Researcher: The target is a MarR family protein from a Pseudovibrio species.

Target sequence: MQDNYLADQLSAISTTLEDASLQAYGGLPVSSVAVLMLLNRRVAPSLGFIADQIRLSHSATVRVIDRLEKKQLVKRVKRQGRNVKVGLTFEGKRRANELGKARTHTAEALLKNLDTDQRATLSEIFSKMLKGLDHSASARFCSSKIETEAST

Starting minibinder: QDDDEILQVIDWAEEGLADPSITADEKKTLRRIKKKLKKAGSASDPEVEKAIAAFYAVFERFSKNNQ

Co-folded model of the target and the binder:
């Protein structure tokens, strides 16, 4: 049985991050934000890679890309061959950076009561938790802190 | 994937050149970046790395000014 107090704490932190980030979303659905954040970390991935990483069906992913393209935030980039690649437009990159900054700002507010040593310990604990849970999730969010502290 | 990054930055440089808020100095920088990236034979070329870094410096100014 999980520790109910820790489960409650994780739920409260997760909800706080999501609620505080919603204003930065500017009316974008969560799936659109996920695609923009992925594209901010991966240069012009294929549509299939996007679908795999955000855990949507190919058809759902196509619909998200269509909406973002209509908003001029992404564009399909046709190269040689059959694979359709998707890249951020200049405005899309700016928007994705805004979303990233808003998320970082919210996270700093939660972390402000922790000193440097406590933050380092927390990072180690999070790395252990993420390692066994979802092998692709940390690649989407943790490009500057790849699953171990050895890269720093 | 290396070629994809070069092409992405070229696309962004072209879009930046069309931005009405761009300064004359920034235009010169983006044109130089685009020229270097179009000539590159390899993504590991130090000139490619320098050009991409220079692009992000210009882009950072745009992000701050469009607040």
């Amino acid at each position: 049985m999980q520790d109910n107090y820790l489960a409650d704490q994780l739920s409260a932190i997760s909800t706080t991050l999501e609620d505080a980030s919603l204003q930065a979303y500017g009316g974008l659905p969560v799936s659109s934000v996920a695609v923009l954040m992925l594209l901010n970390r991966r240069v012009a991935p294929s549509l299939g890679f996007i679908a795999d990483q955000i855990r949507l069906s190919h058809s759902a992913t196509v619909r998200v890309i269509d909406r973002l393209e209509k908003k001029q935030l992404v564009k399909r980039v046709k190269r040689q061959g059959r694979n359709v690649k998707v890249g951020l437009t200049f405005e899309g990159k700016r928007r994705a950076n805004e979303l990233g900054k808003a998320r970082t700002h919210t996270a700093e507010a939660l972390l402000k009561n922790l000193d440097t040593d406590q933050r380092a310990t927390l990072s180690e604990i999070f790395s252990k938790m993420l390692k066994g849970l979802d092998h692709s999730a940390s690649a989407r969010f943790c490009s500057s802190k790849i699953e171990t502290e050895a890269s720093t | 994937q290396d070629d994809d990054e070069i092409l992405q930055v070229i696309d962004w440089a072209e879009e930046g050149l069309a931005d009405p808020s761009i300064t004359a100095d920034e235009k010169k920088t983006l044109r130089r970046i685009k020229k270097k990236l179009k000539k590159a034979g390899s993504a590991s070329d130090p000139e490619v790395e320098k050009a991409i870094a220079a692009f992000y410096a210009v882009f950072e100014r745009f992000s701050k000014n469009n607040q």

Modeller: All structures and binding effects here are computed rather than measured, and they may be mistaken.

Researcher: The first mutant swaps the binder's Asn66 to Phe. This loop residue lies against the target's Arg94.

Modeller: It ranks about level with the start, which remains the running best. Phe66 still rests on Arg94, and the binder's Phe62 now does too, with no evident benefit.

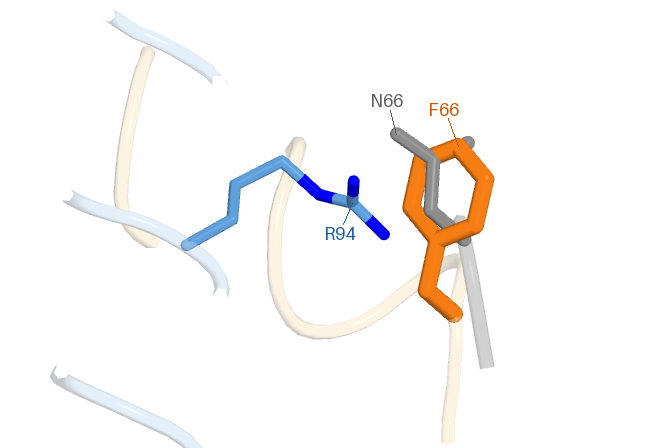
Asn66 to Phe beside the target's Arg94, with the old side chain gray, the new one orange and the target's residues blue. In every panel, a dashed line is a polar contact in that particular model; the text goes by what most predictions agree on, which may be fewer bonds.

Researcher: What about Glu5 to Asp with Glu15 to Phe, both in the binder's first helix? Glu5 touches the target's Val43. Glu15 forms a salt bridge with the target's Lys75, lies against Thr89 and Phe90, and hydrogen-bonds to the Phe90 backbone.

Modeller: The pair is predicted to bind more weakly, and the model cannot place the binder reliably. Phenylalanine can supply neither the salt bridge nor the hydrogen bond, a plausible cause, though Asp5 may contribute.

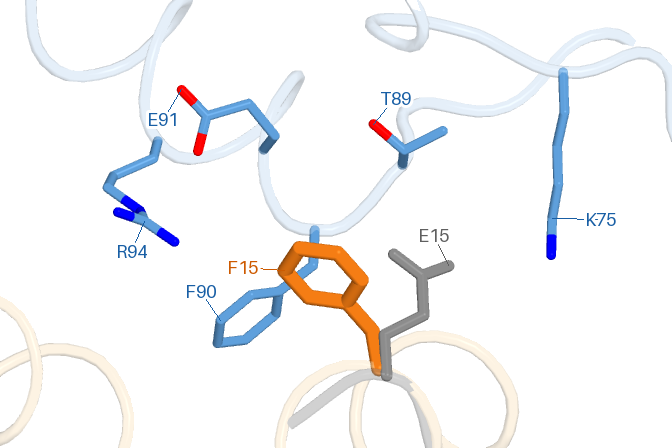
Glu15 to Phe, overlaid on the earlier pose, with the target's Lys75, Thr89, Phe90, Glu91 and Arg94.

Researcher: In the binder's third helix, take Phe59 to Gln and Ser63 to Gly. Phe59 nestles against the target's Phe90, Lys93 and Arg94, while Ser63 only grazes Arg94 and Asn97.

Modeller: This mutant is far less likely to bind, by the model, and has no dependable pose. Glutamine lacks a flat ring to cover Phe90 and the carbon stems of lysine and arginine, and glycine tends to loosen helices. Either could be responsible.

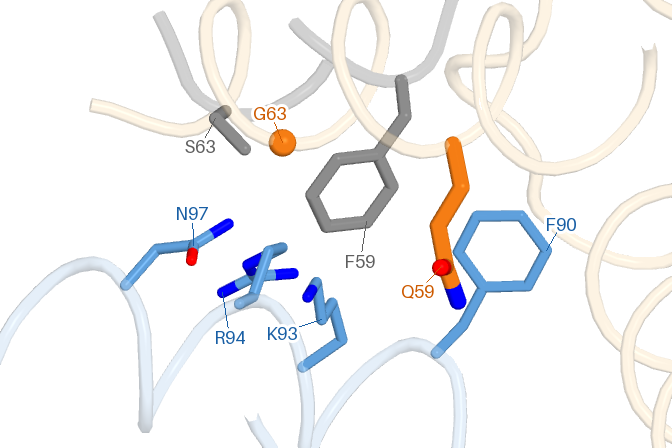
Phe59 to Gln and Ser63 to Gly, with the target's Phe90, Lys93, Arg94 and Asn97.

Researcher: And Phe59 to Tyr with its neighbor Glu60 to Asp? Phe59 has those same contacts, and Glu60 pairs with the target's Lys101.

Modeller: Together they are predicted to destabilize the complex greatly, leaving its arrangement uncertain. Tyrosine's hydroxyl may not fit, or the shorter aspartate may miss Lys101 and weaken the helix. The start is still the running best.

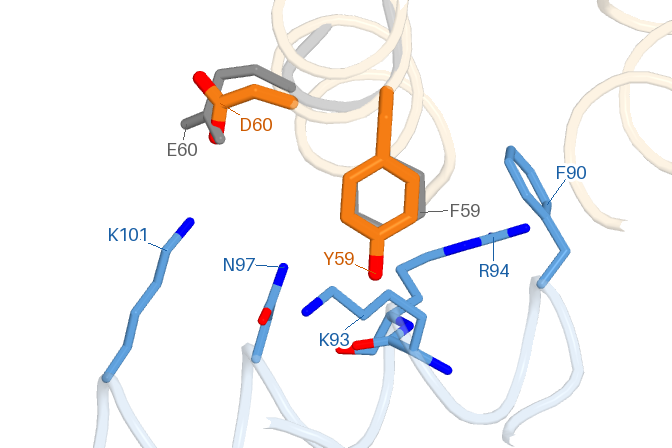
Phe59 to Tyr and Glu60 to Asp, overlaid on the earlier pose, with the target's Phe90, Lys93, Arg94, Asn97 and Lys101.

Researcher: Next is Ile22 to Met, in the loop after the binder's first helix. Ile22 makes no lasting contact with the target.

Modeller: That one is predicted to bind far more tightly and becomes the running best. Met22 reaches the target's Phe90, while the binder's Glu5 loses touch with Val43. The longer, flexible side chain probably covers a part of the aromatic ring that branched isoleucine cannot reach.

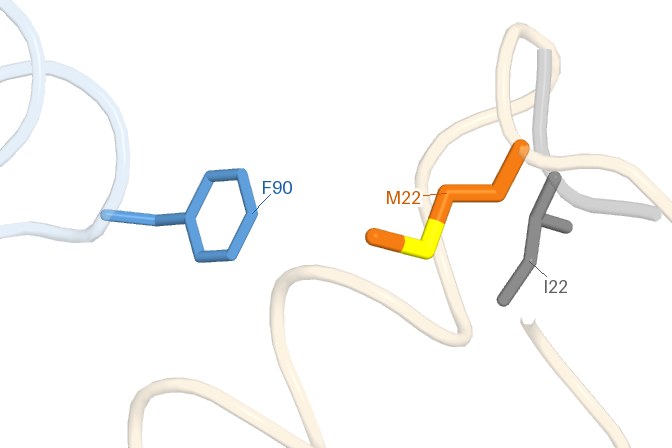
Ile22 to Met beside the target's Phe90.

Researcher: With Met22 in place, how does Glu15 to Tyr fare? The glutamate still engages the target's Lys75, Thr89 and Phe90.

Modeller: It ranks far lower, and no trustworthy pose emerges. This time the swap stands alone, so position 15 itself matters. The site seems to need a carboxylate that can both pair with Lys75 and accept a backbone hydrogen bond, and a bulky neutral ring is a poor substitute.

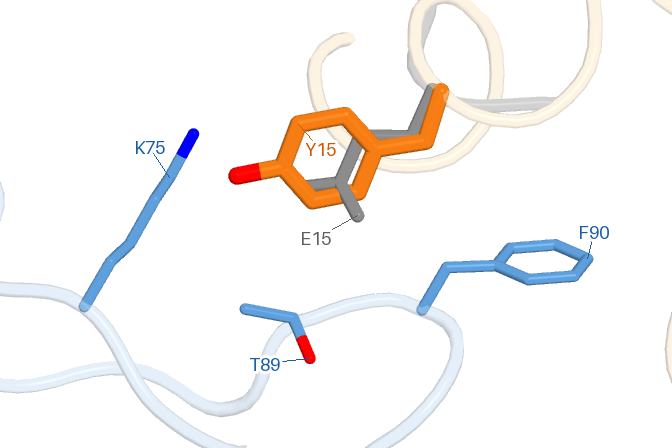
Glu15 to Tyr, overlaid on the earlier pose, with the target's Lys75, Thr89 and Phe90.

Researcher: Consider Asp4 to Tyr, early in the first helix. In the running best, Asp4 forms a salt bridge with the target's Arg79.

Modeller: Predicted binding is much weaker. Tyr4 leans on the target's Lys85, and the salt bridge is gone. Elsewhere the binder's Glu5 meets Val43, its Asp11 pairs with Lys75 and its Trp12 touches Leu88, but these gains do not compensate. This positively charged patch appears to prefer an acid.

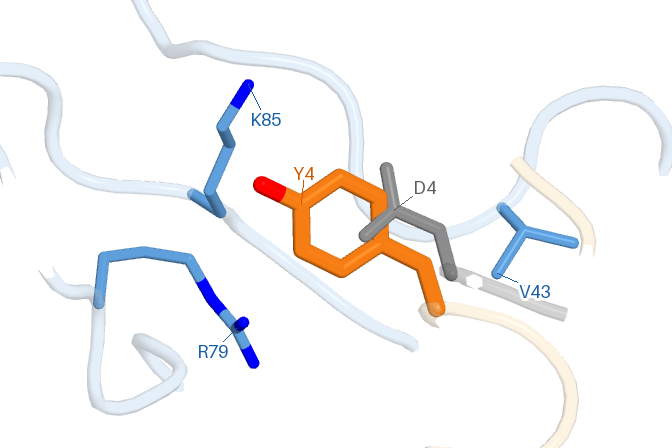
Asp4 to Tyr among the target's Val43, Arg79 and Lys85.

Researcher: What happens with Phe62 to Pro? This ring in the third helix rests on the target's Phe90.

Modeller: The model finds binding far less likely. Pro62 leaves Phe90 and only brushes the target's Lys101. The binder's Trp12 and Tyr56 gain contacts with Leu88 and Lys93, respectively, but its Asp19 comes close to the target's Glu91, which carries the same charge. Proline removes the aromatic contact and probably distorts the helix as well.

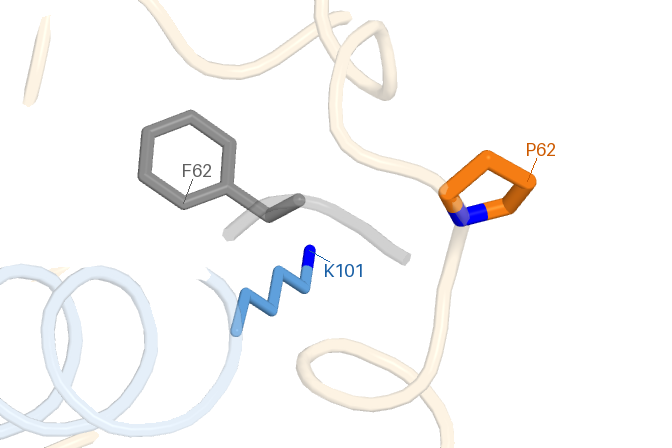
Phe62 to Pro, with the old binder overlaid on the new pose, near the target's Lys101.

Researcher: Now Glu15 to Tyr with Phe62 to Val. Both original residues touch the target's Phe90, and Glu15 also holds Lys75 and Thr89.

Modeller: The combination ranks far below the running best, with no settled placement. Tyr15 alone is already very costly, so this says little about valine at 62.

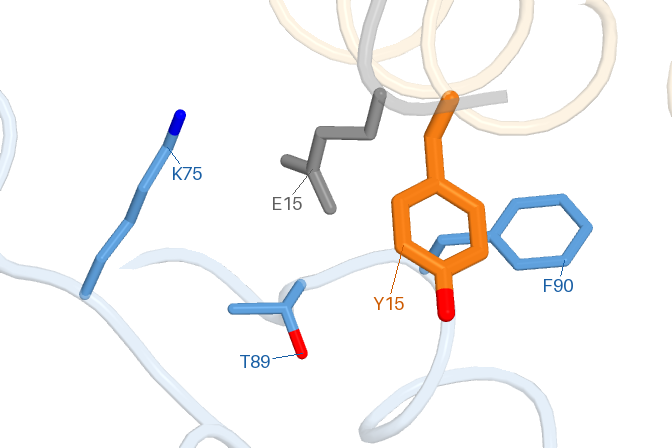
Glu15 to Tyr with the target's Lys75, Thr89 and Phe90.

Researcher: How about Gln8 to Ser with Phe59 to Gln? Gln8, in the first helix, touches the target's Val43 and hydrogen-bonds to the Leu88 backbone. Phe59 covers Phe90, Lys93 and Arg94.

Modeller: A large destabilization is predicted, and the pose is unresolved. Serine may be too short to reach Leu88. Both mutants carrying Gln59 fare badly, which casts suspicion on it, but each includes another swap.

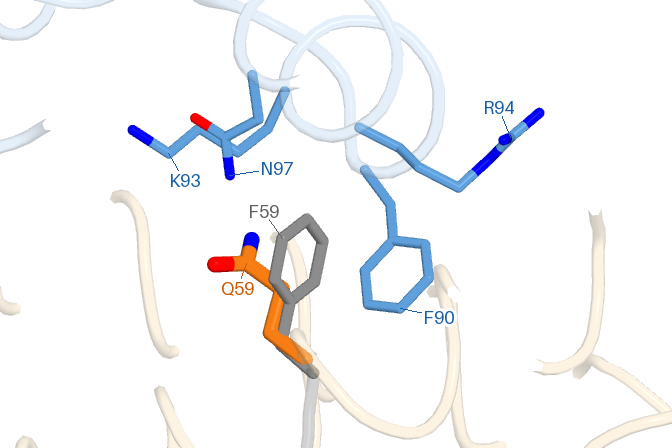
Phe59 to Gln, overlaid on the earlier pose, with the target's Phe90, Lys93, Arg94 and Asn97.

Researcher: Then Phe59 to His by itself, starting from those same contacts?

Modeller: Predicted binding is essentially unchanged, so the running best keeps Phe59. His59 retains the contacts with the target's Phe90, Lys93 and Arg94 and adds a hydrogen bond to the Phe90 backbone, while the binder's Trp12 picks up Leu88. A compact, flat ring seems to suffice here, even a polar one.

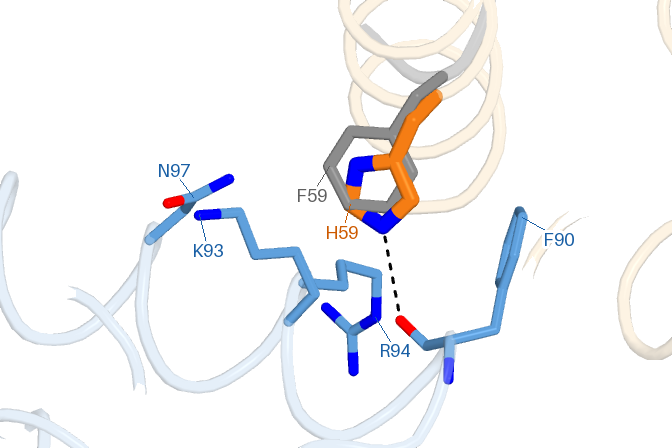
Phe59 to His with the target's Phe90, Lys93, Arg94 and Asn97.

Researcher: Take Glu15 to Met with Phe62 to Arg. Again, Glu15 contacts the target's Lys75, Thr89 and Phe90, and Phe62 sits against Phe90.

Modeller: This mutant is predicted to bind far more weakly, and it docks differently. Met15 lies along the target's Leu88, Thr89 and Phe90 without the salt bridge or hydrogen bond, and Arg62 finds no stable partner. Nonpolar contact probably cannot replace the glutamate's polar bonds, though the lost ring at 62 may matter too.

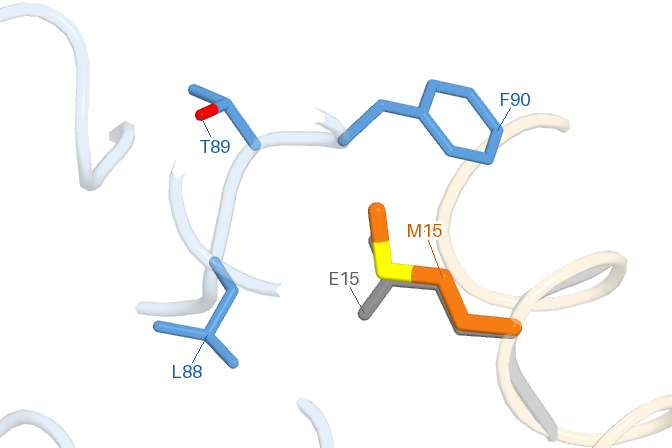
Glu15 to Met, with the old binder overlaid on the new pose, beside the target's Leu88, Thr89 and Phe90.

Researcher: What of Gln67 to Arg, at the binder's C terminus? Gln67 just skims the target's Arg94.

Modeller: The ranking hardly moves, and the swap is not kept. Arg67 hydrogen-bonds to Arg94 through its own backbone, which needs no particular side chain. A bond from a probably mobile tail may be worth little.

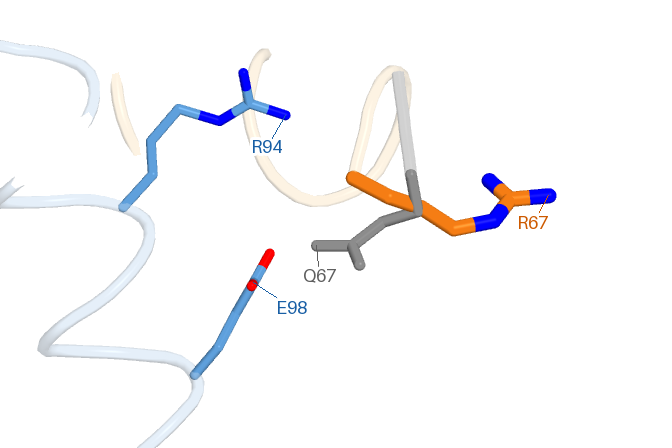
Gln67 to Arg near the target's Arg94 and Glu98.

Researcher: And Leu7 to Ile with Phe55 to Tyr? Leu7, in the first helix, lies against the target's Arg79, and Phe55, in the third, against Phe90.

Modeller: By the model, binding becomes much less likely, with no convincing pose. Both swaps look conservative, but isoleucine branches close to the backbone, and tyrosine may push a hydroxyl into a nonpolar cluster. Their effects cannot be separated.

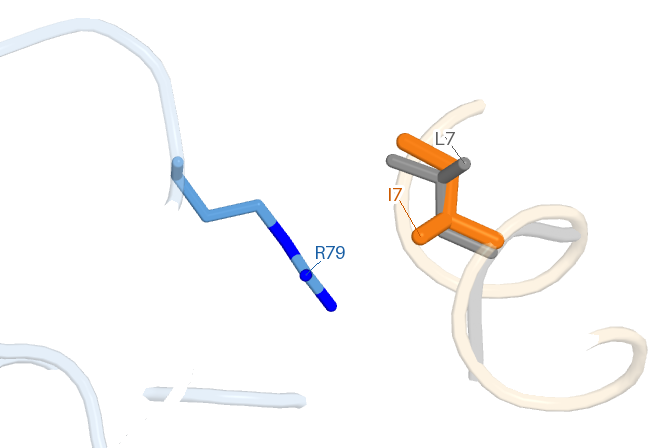
Leu7 to Ile, overlaid on the earlier pose, beside the target's Arg79.

Researcher: Next come Gln1 to Pro and Lys27 to Arg. Gln1, at the binder's N terminus, lightly touches the target's Arg42 and Val43. Lys27, in the second helix, has no regular contact with the target.

Modeller: The pair ranks higher, and both swaps join Met22 in the running best. Neither new residue holds on to the target, although the binder's Asp11 gains a salt bridge with Lys75. The effect may be indirect, as the contacts do not clearly explain it.

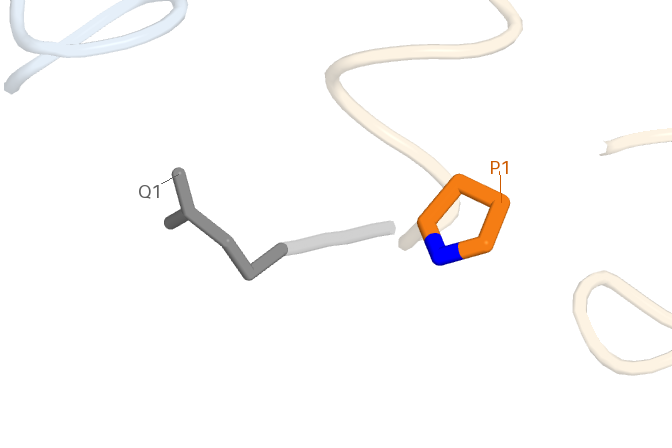
Gln1 to Pro, with the old binder overlaid on the new pose and no target residue near enough to draw.

Researcher: From that design, what does Phe55 to Ala do? Phe55 still contacts the target's Phe90.

Modeller: It is predicted to destabilize the complex severely, and the binder has no reliable placement. This lone swap shows that the position matters. Alanine presumably leaves a gap beside Phe90, and may also loosen the binder's own packing.

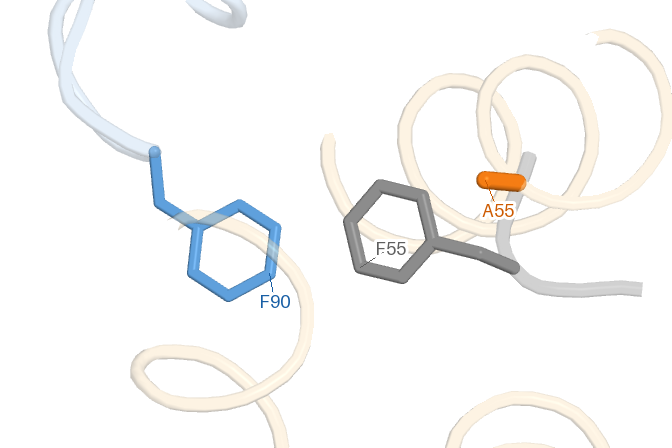
Phe55 to Ala beside the target's Phe90.

Researcher: How about Asp19 to His with Tyr56 to Phe? Asp19, in the loop near Met22, has no persistent target contact in the running best. Tyr56, in the third helix, grazes the target's Lys93.

Modeller: Tighter binding is predicted, and both swaps are carried forward. His19 settles against the target's Phe90 and hydrogen-bonds to Glu91, while Phe56 still only grazes Lys93. The binder's Ser63 gains a hydrogen bond to Arg94, and its Glu60 loses one to Asn97. Replacing an acid near Glu91 with a ring that can donate a hydrogen bond is the likelier explanation, but neither swap appears alone.

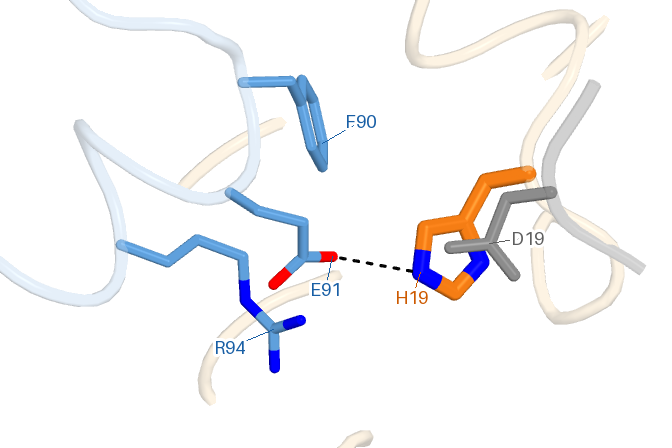
Asp19 to His with the target's Phe90, Glu91 and Arg94.

Researcher: Which design is best overall?

Modeller: That latest one, which ranks far above the start and has a confidently predicted interface. It combines Gln1 to Pro, Asp19 to His, Ile22 to Met, Lys27 to Arg and Tyr56 to Phe.

Final sequence: PDDDEILQVIDWAEEGLAHPSMTADERKTLRRIKKKLKKAGSASDPEVEKAIAAFFAVFERFSKNNQ

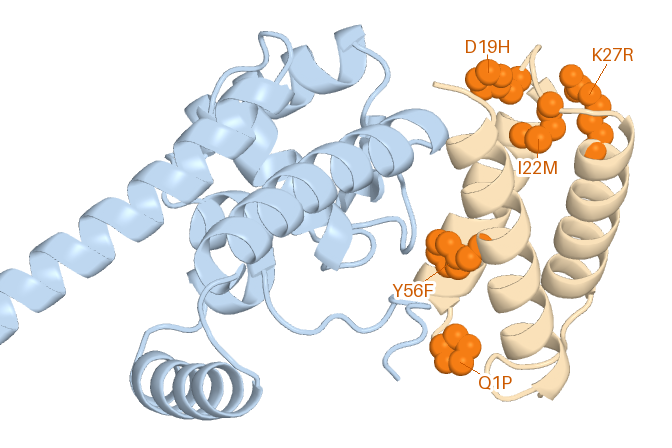
The whole final complex, with the target pale blue, the binder pale orange and the side chains that differ from the start as orange spheres.

Researcher: So what does this target want from a binder?

Modeller: The predictions favor surrounding the target's Phe90 with rings and nonpolar side chains. The binder's Trp12, Phe55, Phe59 and Phe62 form that enclosure, and Met22 and His19 extend it from the loop, with Met22 giving the clearest single gain. Position 59 also accepts histidine.

Around this center, they favor acids facing the target's positive charges: Glu15 for Lys75 and the Phe90 backbone, Asp4 for Arg79 and Lys85, and Asp11 for Arg79. The binder's Gln8 and Trp12 hydrogen-bond to exposed backbone at Leu88, with Trp12 also reaching that of Thr89, though neither is varied alone. Near the target's Glu91, a hydrogen-bond donor looks preferable to an acid.

They disfavor trading the acids at binder positions 4 or 15 for bulky neutral residues, shrinking Phe55, or putting proline at 62. Tyrosine at 55 or 59 and glutamine at 59 are suspect, on evidence from paired swaps only. Extra contacts between the binder's tail and the target's Arg94 bring no predicted gain.